# Substitutions in a minibinder against a cold shock domain protein

The target was a bacterial cold shock domain-containing protein.

Target sequence: MQNSRKTGAVKFFNATKGYGFIIDDDTKNDVFVHVSDLSDPRMKNTLRSGDFVTFEIKDGKKGIKAVNVKNH

Starting binder sequence: MSSAEERLFNKLLANGILEDLADDIIMVVRVVASGENFGENTKEEVKRMVKSLVNYHSDEYENPEAVEELLEELEDLIVEVAIELAEELEQ

Here is the predicted structure of the unmutated complex.
Amino acid sequence: MQNSRKTGAVKFFNATKGYGFIIDDDTKNDVFVHVSDLSDPRMKNTLRSGDFVTFEIKDGKKGIKAVNVKNH
Amino acid sequence: MSSAEERLFNKLLANGILEDLADDIIMVVRVVASGENFGENTKEEVKRMVKSLVNYHSDEYENPEAVEELLEELEDLIVEVAIELAEELEQ
């Protein structure tokens, strides 16, 4: 399977700055997330610490980040 | 901003950290200080978040690796400010 969909919990999301961190359930590492990588832009103002999300890891030149972030 | 946060912020600026990254480091302090797991893995938590923020801001700096090294040197100060803030929140 090519789909590496992961689960995690929101550590925090700063709506003003447009980014936050997710705790990856598998690794327990903090994973950076930018607002442009939220699957629904309305999440910018509704994400709270502790919210359960699913996401994918993108490993790029600027390091690792979460993409396609969804509630649940 | 507390006096400890102001001292950290000003020290970051004095060392060539731009205001937006310096603001983000203060945010790390606040998030870490209010966390349920404060104390046990605080230094590692700070290190991971700071590294991610340097990567996020990397296009703003000619030498992002030097920025990361500087913030590693200041890591104990960042953690000390988080401890002071956490003690203030407990009252």

All structures and outcomes here were computed, with each verdict resting on the score of a predicted interface and none on an experiment.

(1) Y56K, in binder helix 3, was predicted to be severely damaging relative to the starting design, which served as the baseline. Tyr56 had packed against target Tyr19, Phe32 and His34 and hydrogen-bonded to His34, whereas the lysine candidate had no reliable placement. A flexible, charged side chain was probably a poor replacement for a ring on this aromatic patch.

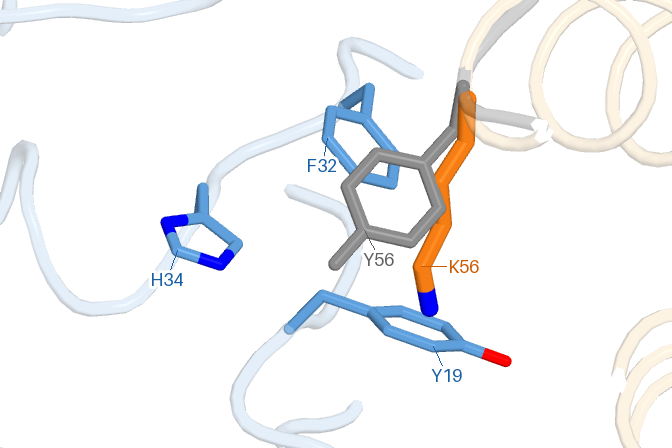
Y56K is overlaid on the earlier design's pose, with the old side chain gray, the new one orange, and target Tyr19, Phe32 and His34 blue. Only one of the repeated predictions is pictured each time, with dashes for its possible hydrogen bonds; some don't hold up in repeat predictions, and the text doesn't count them.

(2) M49W/N55W, both in helix 3, came out behind in the prediction. Met49 had rested on target Phe21 and Asp30, while Asn55 had lain against target Lys62 and hydrogen-bonded to its backbone. The candidate could not be positioned with confidence. Excess bulk or loss of the hydrogen bond may have been responsible, but the substitutions were not tested separately.

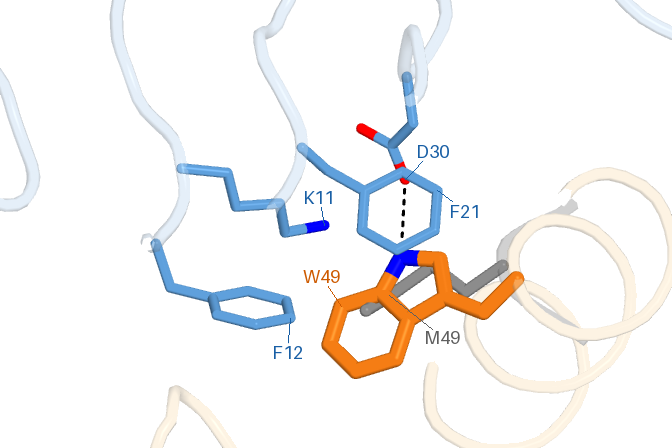
M49W is shown with target Lys11, Phe12, Phe21 and Asp30.

(3) With M27E, in helix 2, the modelled interface improved. Glu27 lay against target Phe12 just as Met27 had, so the contacts did not explain the gain. Glutamate may have suited the site because its methylene groups can touch a ring while its carboxylate remains available to polar partners. This candidate became the baseline.

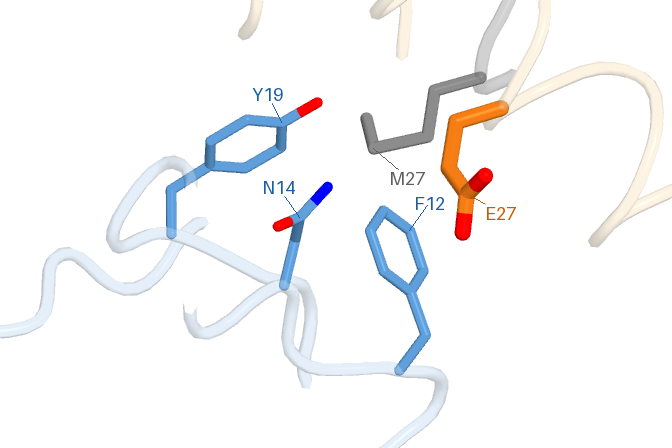
M27E is shown beside target Phe12, Asn14 and Tyr19.

(4) L53M, in helix 3, was predicted to diminish binding sharply. Leu53 had nestled against Tyr19 and Phe21 on the target's strands, and with methionine no dependable complex emerged. Both side chains are hydrophobic and similar in size, which suggested that the particular shape of leucine mattered.

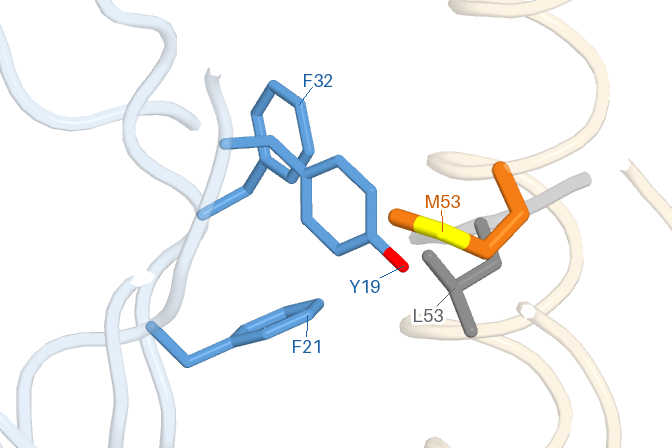
L53M appears with target Tyr19, Phe21 and Phe32.

(5) D59R, also in helix 3, was far inferior by the score. Asp59 had formed a salt bridge with Lys62 in a target loop, and reversing its charge left the binder's placement uncertain. The likely cause was the exchange of an attraction for repulsion between two positive side chains.

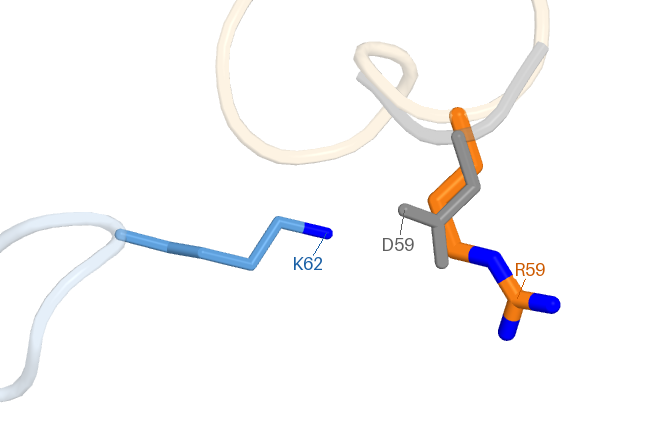
D59R is shown with target Lys62.

(6) The modelled interface deteriorated greatly with V31T/S52I. Val31, in helix 2, had contacted target Lys11 and Phe12, and Ser52, in helix 3, had sat against target Phe21 and Phe32. No convincing arrangement was found for the candidate. Threonine may have been too polar for the first site, or isoleucine too large for the second.

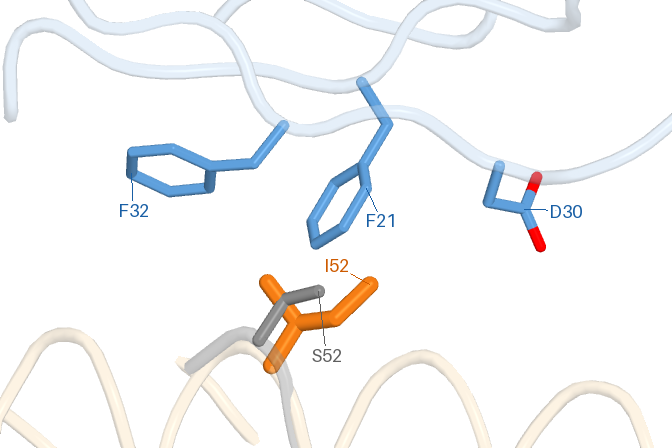
S52I is drawn with target Phe21, Asp30 and Phe32.

(7) D24S/G35S/Y56F was predicted to be advantageous. In helix 2, Ser24 gave up the salt bridge from Asp24 to target Lys17 but kept the packing and hydrogen bond with target Tyr19. Binder loop position 35 made no consistent contact before or after. Phe56 retained the packing on target Tyr19, Phe32 and His34, without the hydrogen bond that Tyr56 made to the Lys17 backbone in the baseline. Elsewhere, binder Asp20 traded a backbone hydrogen bond with Lys17 for a salt bridge, and binder Glu27 gained packing on target Asn14 and a hydrogen bond to Tyr19. This polar rearrangement may have helped, although no single substitution could be credited. All three were carried forward.

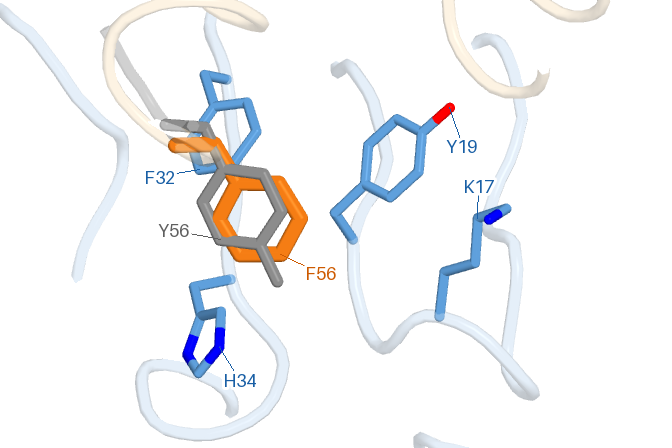
Y56F is shown among target Lys17, Tyr19, Phe32 and His34.

(8) S24F/E27Y, in helix 2, came out far behind the new baseline in the prediction. Ser24 and Glu27 had both hydrogen-bonded to target Tyr19, and Glu27 also to target Asn14. With two rings in their place, the binder had no well-defined position, plausibly because they crowded the site and disrupted this network.

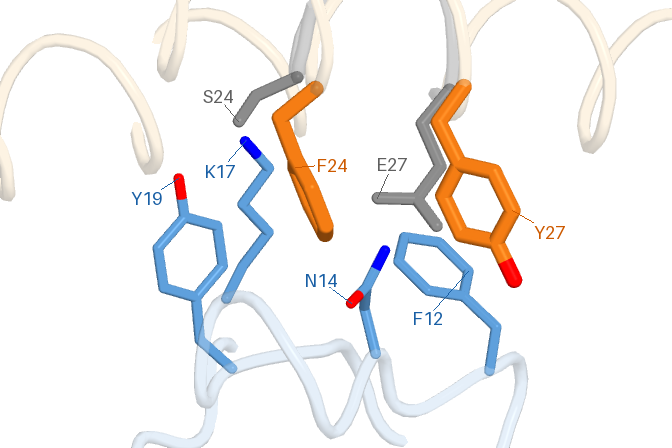
S24F/E27Y appears with target Phe12, Asn14, Lys17 and Tyr19.

(9) A steep fall in binding was predicted for E27K/R48L. Lysine could not accept hydrogen bonds from target Asn14 and Tyr19 as Glu27 could, and leucine could not reproduce the bond from Arg48, in helix 3, to target Asn29. Either change might explain why no trustworthy complex was obtained.

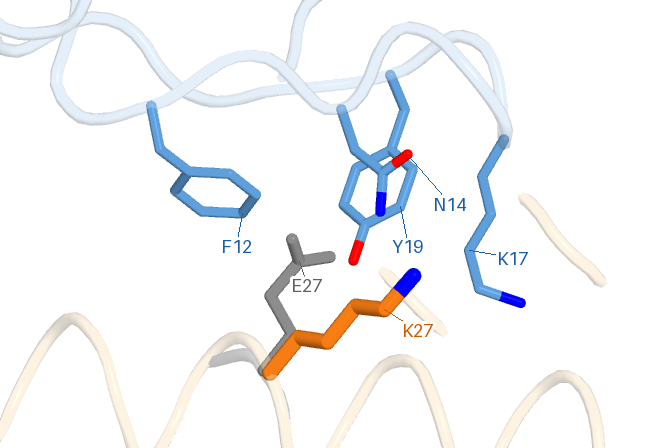
E27K is overlaid on the earlier design's pose, with target Phe12, Asn14, Lys17 and Tyr19.

(10) V31W/R48K was predicted to be strongly damaging. Trp31 kept valine's contacts with target Lys11 and Phe12 and added a hydrogen bond to the Lys11 backbone, but Lys48 only grazed target Asn29, to which Arg48 had hydrogen-bonded. Binder Met49 gained contact with Phe12, while binder Asn55 lost its bond to the backbone of target Lys62. The new contacts apparently failed to compensate for those lost along helix 3.

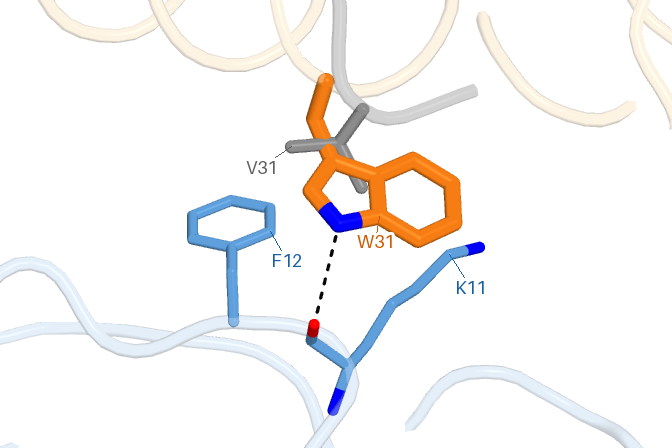
V31W is shown beside target Lys11 and Phe12.

(11) F56L/S58A, in helix 3, was inferior by the score. Leu56 still met target Tyr19 and Phe32 but no longer reached His34, and Ala58 lacked the faint contact of Ser58 with target Lys62. Binder Leu53 also lost its packing on target Phe21, and binder Asp59 its salt bridge with Lys62. Leucine may have covered the aromatic patch less fully than a ring, though its effect was not isolated.

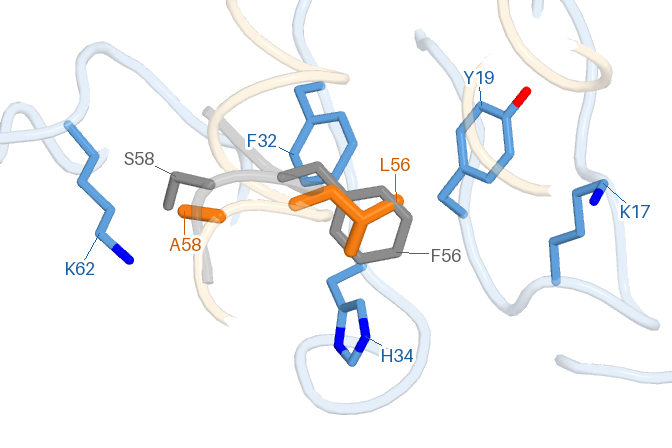
F56L/S58A is drawn with target Lys17, Tyr19, Phe32, His34 and Lys62.

(12) With L53Q/F56L, the modelled interface deteriorated severely. Leu53 and Phe56 had together covered target Tyr19, Phe21, Phe32 and His34, and without them the binder could not be placed reliably. Since the previous candidate also carried F56L and suffered less, a polar glutamine in this hydrophobic region probably added to the damage.

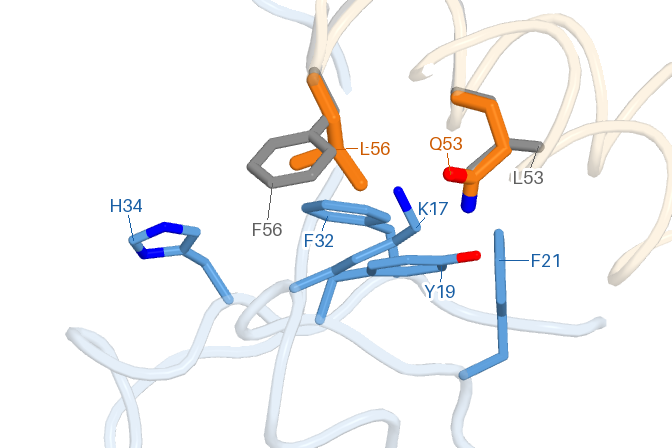
L53Q/F56L is overlaid on the earlier design's pose, with target Tyr19, Phe21, Phe32 and His34.

(13) S35N/L53F/N55M fell far behind in the prediction. Asn35 brushed target Lys11, where Ser35 had made no regular contact. Phe53 kept leucine's contact with target Tyr19 but not Phe21, and Met55 scarcely reached target Lys62, losing asparagine's hydrogen bond. Binder Phe56 left target Tyr19 and His34 and met Lys62, while binder Asp20 and Ser24 gained hydrogen bonds with target Lys17. Together, these changes suggested that helix 3 sat less well on the aromatic patch.

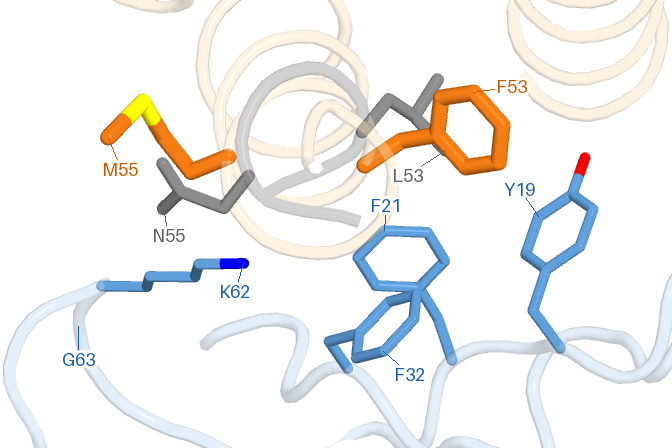
L53F/N55M appears with target Tyr19, Phe21, Phe32, Lys62 and Gly63.

(14) N37D/E45K was predicted to boost binding. Glu45, in helix 3, had formed a salt bridge with target Lys11 but also lay near the like charge of target Asp30. Lys45 only lightly touched target Lys28 and Asp30. In the binder loop, Asp37 just reached Lys11, whereas Asn37 had had no steady partner. Better charge matching may have outweighed the lost salt bridge, and both substitutions entered the baseline.

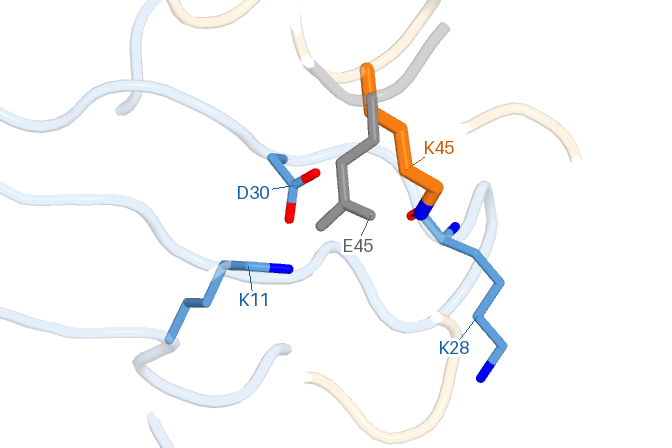
E45K is shown with target Lys11, Lys28 and Asp30.

(15) By the score, L53W/F56Y was greatly inferior. The packing of Leu53 and Phe56 on the target's aromatic patch gave way to an uncertain placement. Tyrosine had been compatible with position 56 in earlier baselines, so the likelier cause was tryptophan fitting poorly into leucine's place against target Tyr19 and Phe21.

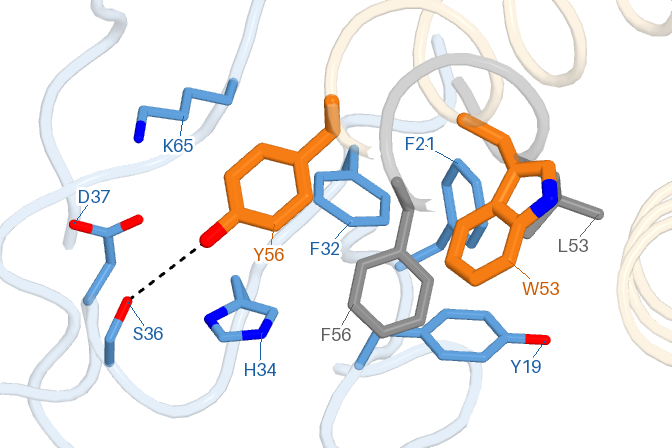
L53W/F56Y is drawn with target residues including Tyr19, Phe21, Phe32 and His34.

(16) I26V/H57Y came out ahead in the prediction. Position 26, in helix 2, had no persistent target contact with either side chain. In helix 3, Tyr57 made glancing contact with target Lys17 and Tyr19, where His57 had made no steady contact. So faint a change did not clearly explain the gain. Both substitutions were kept.

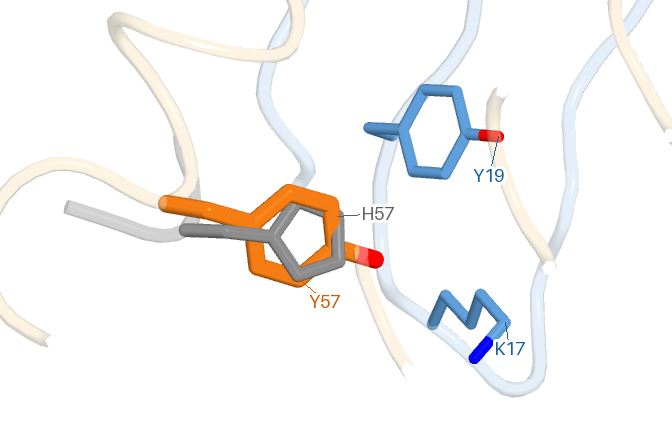
H57Y is shown beside target Lys17 and Tyr19.

The best design overall carried D24S/I26V/M27E/G35S/N37D/E45K/Y56F/H57Y. It was far superior to the starting design by the score, and its interface was predicted with confidence.

Final binder sequence: MSSAEERLFNKLLANGILEDLADSIVEVVRVVASSEDFGENTKEKVKRMVKSLVNFYSDEYENPEAVEELLEELEDLIVEVAIELAEELEQ

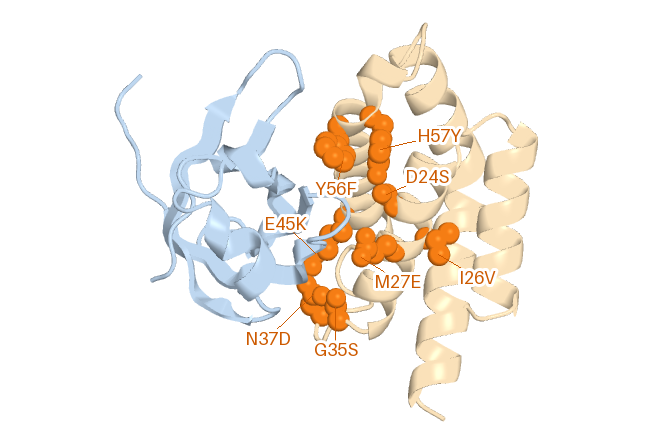
The final complex is shown with the target pale blue, the binder pale orange, and side chains that differ from the start as orange spheres.

The predictions favored a binder whose helix 3 fitted closely over target Tyr19, Phe21, Phe32 and His34, using a flexible hydrophobic Met49, a small Ser52, a branched Leu53 and an aromatic ring at position 56. Beside this patch, binder Asn55 and Asp59 held target Lys62 through a backbone hydrogen bond and a salt bridge. On helix 2, the favored design placed the compact Val28 and Val31 against target Phe12, with a small polar Ser24 and an acidic Glu27 bonding to target Tyr19, and Glu27 also to target Asn14. Near target Lys11 and Asp30, the predictions preferred an acidic residue at binder position 37 paired with a basic one at 45.

They disfavored lysine at binder position 56, arginine at 59 and even the conservative methionine at 53. Candidates with bulkier side chains at 24, 27, 31, 49, 52, 53 or 55, or without Arg48, also fell behind, although that evidence came only from combined substitutions.